Mutations in a minibinder against a Rhizopus rhodanese domain-containing protein

The target is a rhodanese domain-containing protein from Rhizopus.

Target sequence: MSSQRILSGILSRYPRATSLQKATCPNAIQPFLVSSVRGYSTKQPFKVVDFHGIQQLIKSSSNKDYVLLDVREGGEVADGYIPTAKNVPLTEFEYAWRLSDKDFKEFYGFDKPKKSDKIIAYCLKGIRSTTAAEYLSDLGYTNIENYVGSYDDYIRKL

Starting minibinder sequence: QYPFDFERRLERMARGVEARFRDPGAFDAFFRQLVLPRLRNQDQIERFLLRMYERFRGRRGYREVMRRLFRQLGYPEEAFEEFMRAMEQ

In silico complex, binder last:
Amino acid sequence: MSSQRILSGILSRYPRATSLQKATCPNAIQPFLVSSVRGYSTKQPFKVVDFHGIQQLIKSSSNKDYVLLDVREGGEVADGYIPTAKNVPLTEFEYAWRLSDKDFKEFYGFDKPKKSDKIIAYCLKGIRSTTAAEYLSDLGYTNIENYVGSYDDYIRKL
Amino acid sequence: QYPFDFERRLERMARGVEARFRDPGAFDAFFRQLVLPRLRNQDQIERFLLRMYERFRGRRGYREVMRRLFRQLGYPEEAFEEFMRAMEQ
């Protein structure tokens, strides 16, 4: 711990400029404006999976046949997750899905899904996972399902 | 195996930085979108900087990597210089 004590002492004497969080967007209209244009397209409901559907997938399917995608933050996942789930926080989506297949696997610990692979998104209460599903659909993923009850429902029904 | 703790995430961040340190644009994007949001408190920032120092020390250009990391975290040049002096003694 001596190296961390040295660093801690140094950093406590130098205030951080937090302007990196304000990094000037180059000309770009905010990403949400692009999403607003998307919001006027057809709103097609994703296939919904319920608790029993999740249980069947876990018990009867190979992990290769689907990706159960937890889009919560890593701290939430550390407290518990649905068996077989892989985590990509929704807040990382704009960068994560642009990674090469090699870099994605290295960073997230699983193979980047192919566009036709079955992906089932969930979060805590189904709101973030709905956004995640819409994002993936926009990227060309064609086999997306949403566990709307999500982790809250899963834990309640165990 | 699903990664649940900061140490595993720290190693993945370190690999991501290593893969991108020669491309400033890719480095800045990776850091802003995947590294910075995961550094949620001072302890995590300190552990990140030390892991990067250990990983890059002895490599060509490691001082510039460390300088860029300090700058991206919002520290002034003086903090970087003082750290390097302390660690290189």

All structures and binding outcomes described here are computed predictions rather than measurements.

1. The first design mutates binder Tyr2 to Pro, Gly16 to Leu and Phe80 to Val, and predicted binding improves greatly. The starting binder has no reliable placement, whereas this one docks with Leu16 against target Asp103, Glu106 and Phe107. Pro2 and Val80 make no lasting contact. Leu16 plausibly supplies a nonpolar surface that glycine lacks, although its contribution is not isolated. This design becomes the baseline.

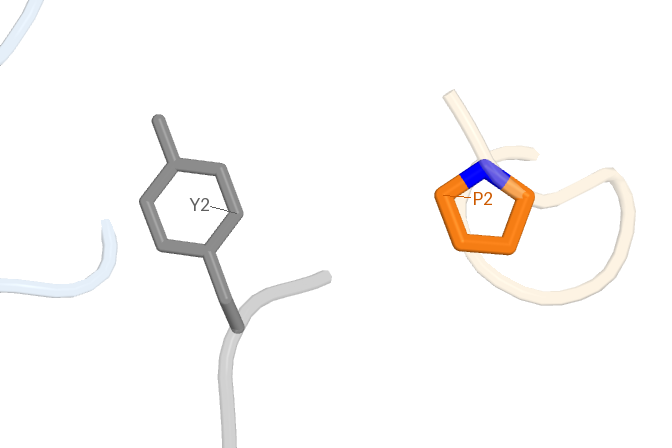
Binder Tyr2 to Pro, with the old binder overlaid on the new pose, the old side chain gray and the new orange; target residues, blue in close-ups, are too distant to appear. In every panel, a dashed line is a polar contact in that particular model; only those that persist from model to model count as bonds in the text.

2. After Met13 to Leu and Met87 to Ile, modelled binding falls below the baseline. Leu13 meets target Phe107 more fully, but Ile87 only grazes target Ser3 and Ile6, where methionine rested on Ser3. The pose shifts, and despite new contacts elsewhere, binder Phe30 leaves target Leu99 and Phe107. The shorter, branched isoleucine may lack the necessary reach. Neither mutation is kept.

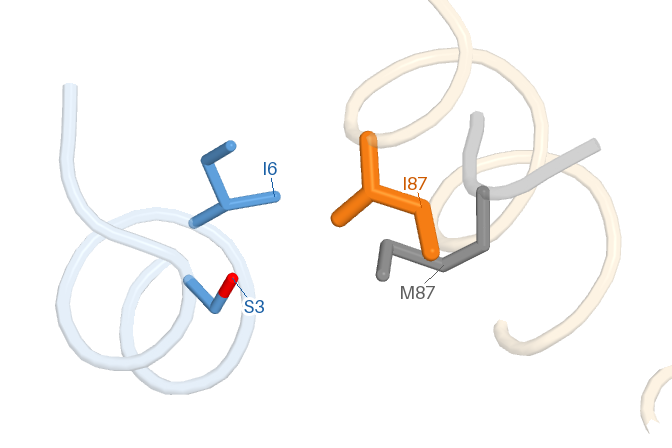
Met87 to Ile beside target Ser3 and Ile6.

3. Ala29 to Glu with Gln33 to Ala is predicted to improve on the baseline. Both positions stay against target Tyr95, and Glu29 adds a salt bridge to target Arg98. Binder Phe30 also reaches Tyr95. Charge pairing and a smaller neighbour that leaves room around the ring may both help. Both mutations are carried forward.

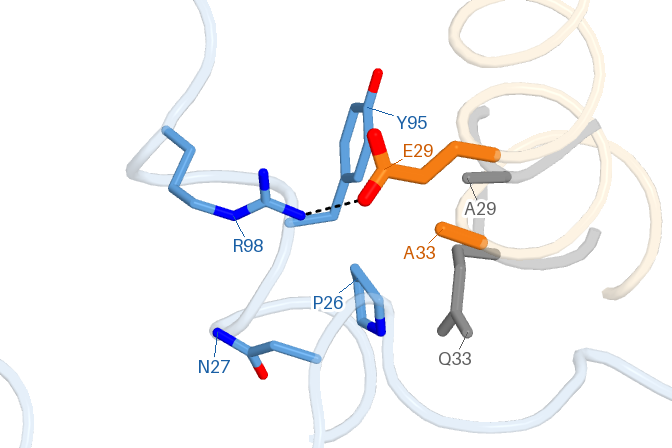
Gln33 to Ala and Ala29 to Glu, with target Pro26, Asn27, Tyr95 and Arg98.

4. With Arg15 to Phe, Asp43 to Tyr and Leu49 to Asp, the binder is expected to hold the target far more loosely, and no reliable pose remains. In the baseline, Arg15 forms a salt bridge with target Glu106, Asp43 hydrogen-bonds to target Gln4, and Leu49 lies against target Leu7. Removing two polar partners while setting a charge beside leucine could explain the collapse. The baseline stands.

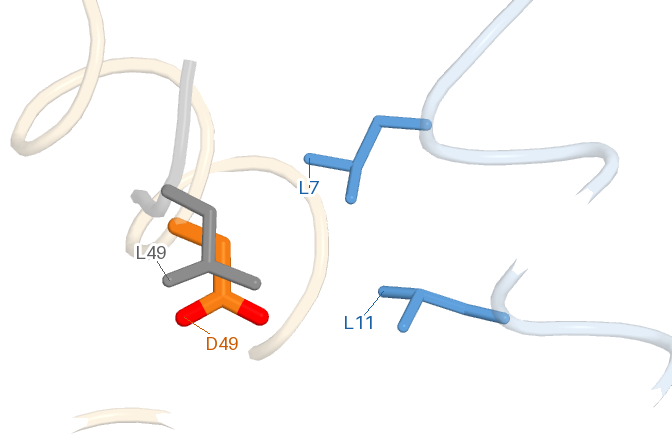
Leu49 to Asp near target Leu7 and Leu11.

5. Following Arg12 to Tyr, Arg38 to Lys and Leu73 to Asn, predicted binding is much weaker. Tyr12 touches target Glu106 but loses arginine's hydrogen bond to its backbone. Lys38 preserves the salt bridge to target Glu92 and the contact with Phe107, while Asn73 keeps the backbone hydrogen bond to target Arg16. Binder Leu49 leaves target Leu7. These modest losses do not clearly account for so large a drop, and the design is discarded.

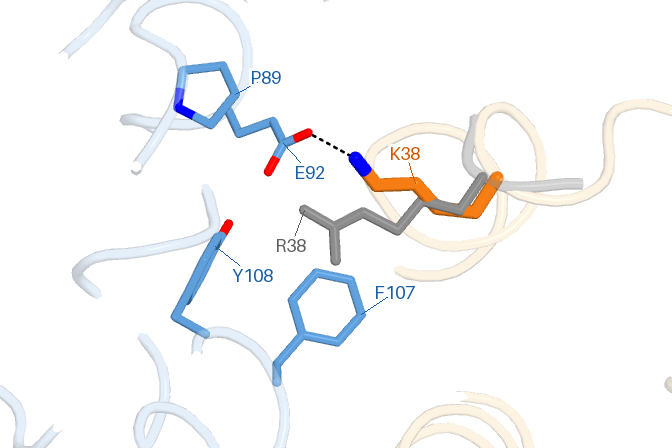
Arg38 to Lys among target Pro89, Glu92, Phe107 and Tyr108.

6. The computed affinity with Glu29 to Tyr and Tyr75 to Phe trails the baseline by a wide margin, and the binder has no dependable placement. Tyrosine cannot replace the salt bridge from Glu29 to target Arg98. Phe75 lacks the hydroxyl of a ring that lay against target Leu11 and Arg16. Either change may be responsible, and neither is retained.

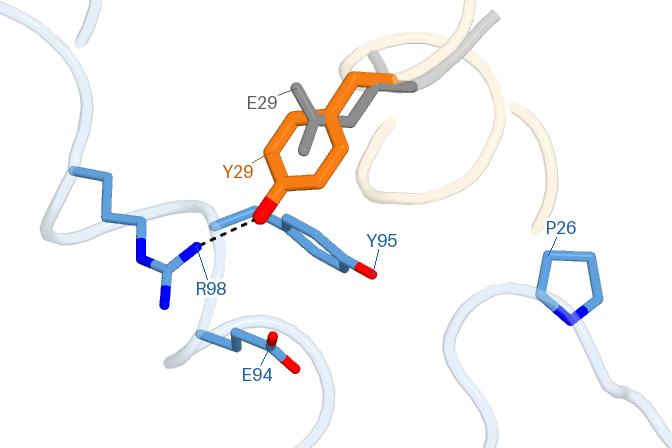
Glu29 to Tyr with target Pro26, Glu94, Tyr95 and Arg98.

7. This design combines Phe30 to Tyr, Glu46 to Met and Leu49 to Thr, and predicted binding worsens sharply. Tyr30 keeps target Phe107 but loses Tyr95. Met46 still touches target Gln4 and Leu7, but gives up glutamate's hydrogen bonds to Gln4 and Ser8, while Thr49 stays on Leu7. Contacts gained elsewhere apparently cannot offset these losses, so the baseline is unchanged.

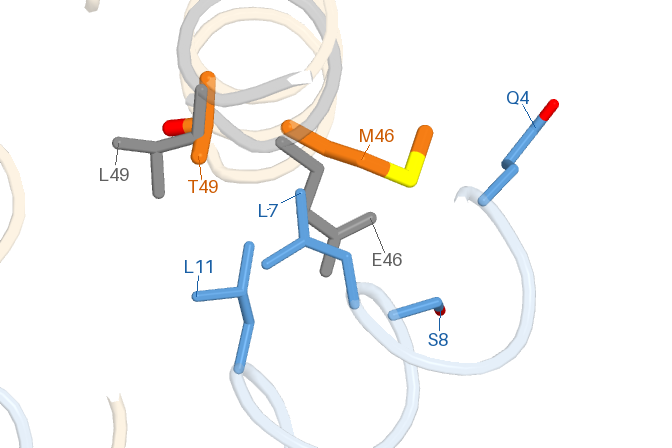
Glu46 to Met and Leu49 to Thr along target Gln4, Leu7, Ser8 and Leu11.

8. After Val17 to Leu and Met87 to Phe, modelled binding moves upward. Position 17 has no stable target contact in either form. Phe87 keeps methionine's contacts with target Ser3 and Ile6 and extends to Leu7, although binder Phe70 and Phe83 give up some nearby contacts. A broad ring probably covers this helical face better than methionine or isoleucine, though Leu17 could contribute indirectly. Both mutations enter the baseline.

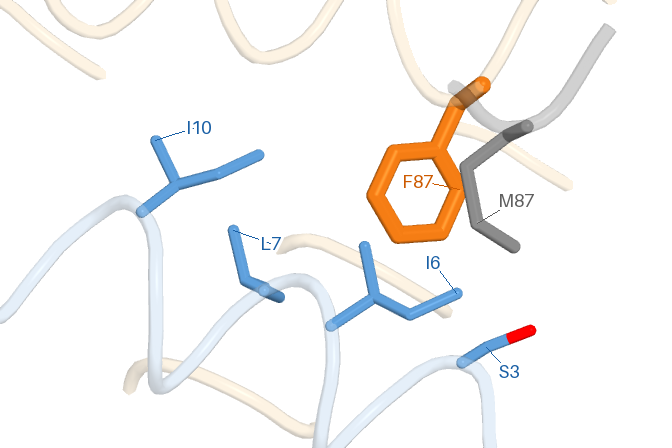
Met87 to Phe with target Ser3, Ile6, Leu7 and Ile10.

9. Phe4 to Tyr with Glu82 to Asp gives essentially no predicted change from the baseline. Neither ring at position 4 engages the target steadily. Asp82 reproduces glutamate's salt bridge to target Arg13, its hydrogen bond to Tyr14 and its contacts with Ile10 and Tyr14, suggesting that either carboxylate can serve. The mutations are not adopted.

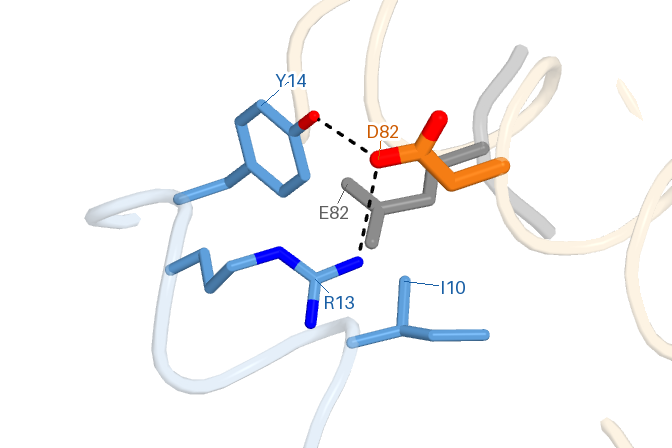
Glu82 to Asp beside target Ile10, Arg13 and Tyr14.

10. Once Leu34 to Gln and Tyr75 to Gln are made, the binder is expected to grip less tightly. Leu34 touched target Glu92, Tyr95 and Phe107, whereas Gln34 meets Tyr95 and Leu99 and hydrogen-bonds to the Tyr95 backbone. Gln75 retains target Leu11 but loses Arg16. Binder Glu29 and Phe30 both leave Tyr95, and the salt bridge to target Arg98 breaks. New polar contacts seem a poor exchange for this packing, and the baseline stands.

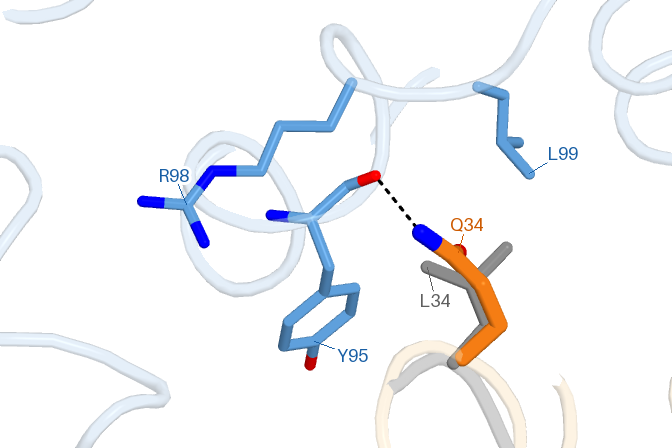
Leu34 to Gln, with the old binder overlaid on the new pose, near target Tyr95, Arg98 and Leu99.

11. Following Leu34 to Gly, Tyr75 to Phe and Phe87 to Ala, predicted binding is far weaker and no credible pose is found. Gly34 removes a side chain that met target Tyr95 and Phe107, and Ala87 removes the ring covering target Ser3, Ile6 and Leu7. Losing bulk at two separate patches is a likely cause, but Phe75 has also appeared in an earlier undocked design. All three are dropped.

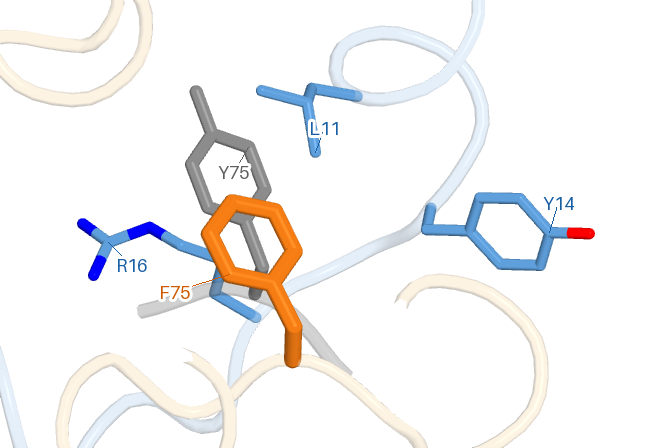
Tyr75 to Phe with target Leu11, Tyr14 and Arg16.

12. The modelled affinity with Glu29 to Arg and Phe83 to Trp is below that of the baseline. Arg29 loses the salt bridge to target Arg98 and only brushes Tyr95, as might be expected of like charges placed together. Trp83 makes marginal contact with target Leu7 and Ile10, where phenylalanine sat against Leu7, so the larger ring may fit less well. Neither is kept.

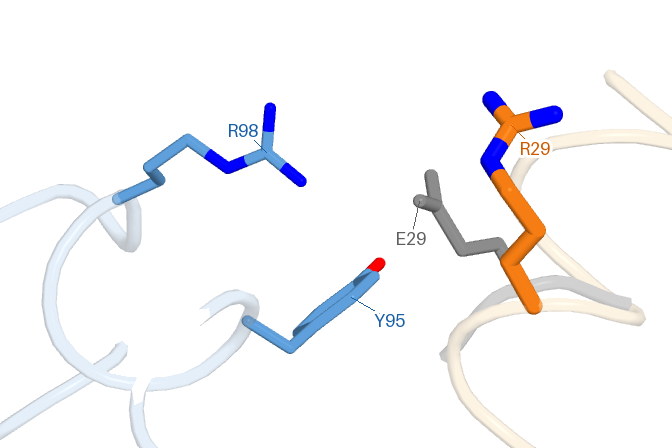
Glu29 to Arg near target Tyr95 and Arg98.

13. For Arg15 to Tyr, Leu16 to Phe and Leu49 to Met, the prediction is much poorer binding. Tyr15 forfeits the salt bridge to target Glu106, while Phe16 keeps leucine's partners. Met49 moves from target Leu7 to Leu11, and binder Asp43 and Glu46 lose their hydrogen bonds to target Gln4, although binder Gln42 gains others. The lost charge pair and rearranged third helix may both matter. The baseline remains.

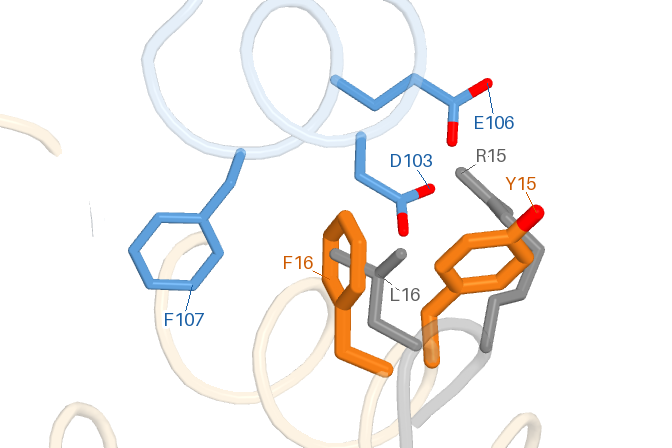
Leu16 to Phe and Arg15 to Tyr facing target Asp103, Glu106 and Phe107.

14. After Gln1 to Leu and Arg20 to Tyr, computed binding falls steeply. Leu1 trades a backbone hydrogen bond to target Tyr81 for contacts with Val77, Tyr81, Ala85, Lys86 and Asn87. Tyr20 loses the salt bridge to target Asp103, and binder Leu16 and Phe30 shed contacts around that acidic patch and target Phe107. Extra packing at the terminus apparently cannot compensate, and the design is set aside.

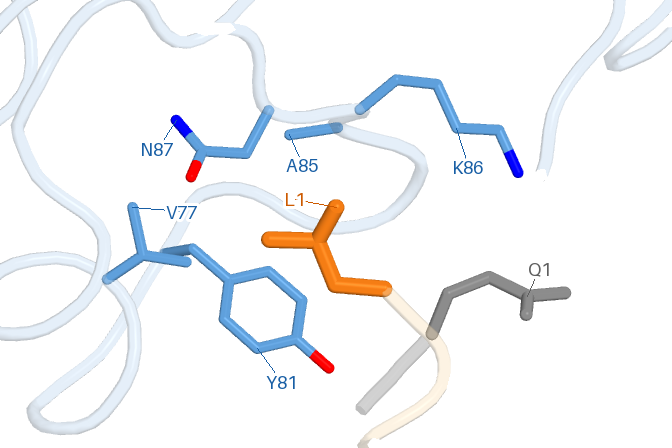
Gln1 to Leu among target Val77, Tyr81, Ala85, Lys86 and Asn87.

15. Pro2 to Glu with Leu16 to Phe is a predicted regression from the baseline. Position 2 remains without a lasting contact, and Phe16 again meets target Asp103, Glu106 and Phe107. Binder Arg12 gains a hydrogen bond to the Phe107 backbone, while binder Phe30 loses target Leu99, as it did in the other Phe16 design. The ring may crowd this patch, but the contacts leave the cause uncertain. Neither mutation is retained.

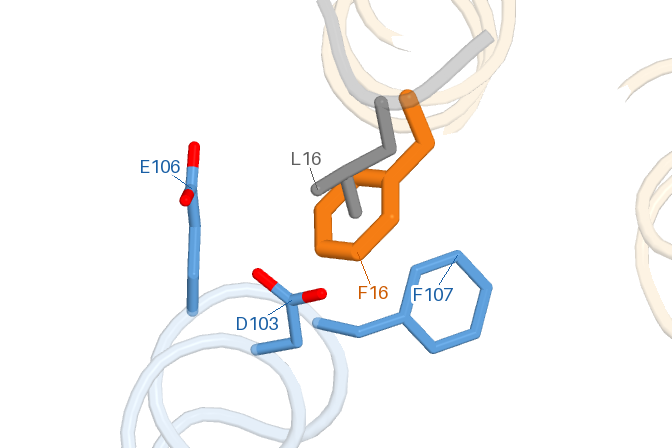
Leu16 to Phe against target Asp103, Glu106 and Phe107.

16. With Arg8 to Glu and Asn41 to Thr, the binder is expected to hold the target more tightly. Neither position makes a steady target contact before or after, but binder Phe4 now rests against target Tyr108 and Gly109. The effect is presumably indirect, and the mutated residues' contacts do not explain it. Both mutations are kept.

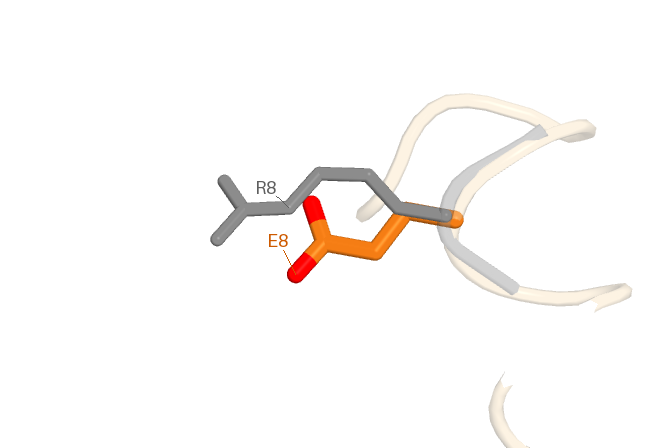
Arg8 to Glu, with no target residue near enough to be drawn.

Design 16 is the best overall, with a confidently modelled interface and far better predicted binding than the start. It accumulates the mutations of designs 1, 3, 8 and 16.

Final sequence: QPPFDFEERLERMARLLEARFRDPGAFDEFFRALVLPRLRTQDQIERFLLRMYERFRGRRGYREVMRRLFRQLGYPEEAVEEFMRAFEQ

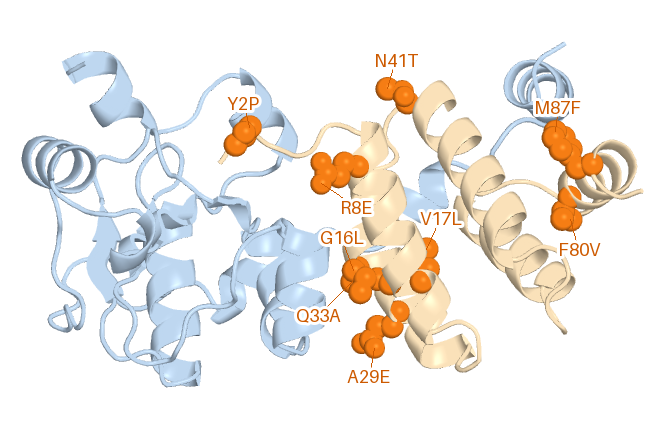
The final complex, with the target pale blue, the binder pale orange and side chains that differ from the start shown as orange spheres.

The predictions favor a binder that covers two regions of the target, although combined mutations leave individual preferences inferred. Around target Tyr95, Leu99 and Phe107, they favor nonpolar binder residues: Leu16, Phe30 and Leu34, with a small Ala33 alongside. Complementary charges surround this patch. Binder Arg15, Arg20 and Arg38 pair with target Glu106, Asp103 and Glu92 respectively, binder Glu29 pairs with target Arg98, and binder Arg12 hydrogen-bonds to the Glu106 backbone.

Along the target's N-terminal helix and following loop, the predictions favor binder Leu50, Phe83 and Phe87 against target Leu7, and binder Tyr75 against target Leu11 and Arg16. Binder Asp43 and Glu46 supply hydrogen bonds to target Gln4, with Glu46 also reaching Ser8, and either acid at binder position 82 engages target Arg13 and Tyr14.

The predictions disfavor aromatic replacements for binder arginines 12, 15 and 20, loss of the acid at 29, 43 or 46, and smaller or more polar residues at 30, 34 and 87. Larger rings at 16 and 83 bring no modelled benefit, and every design that replaces binder Leu49 or Tyr75 fares worse.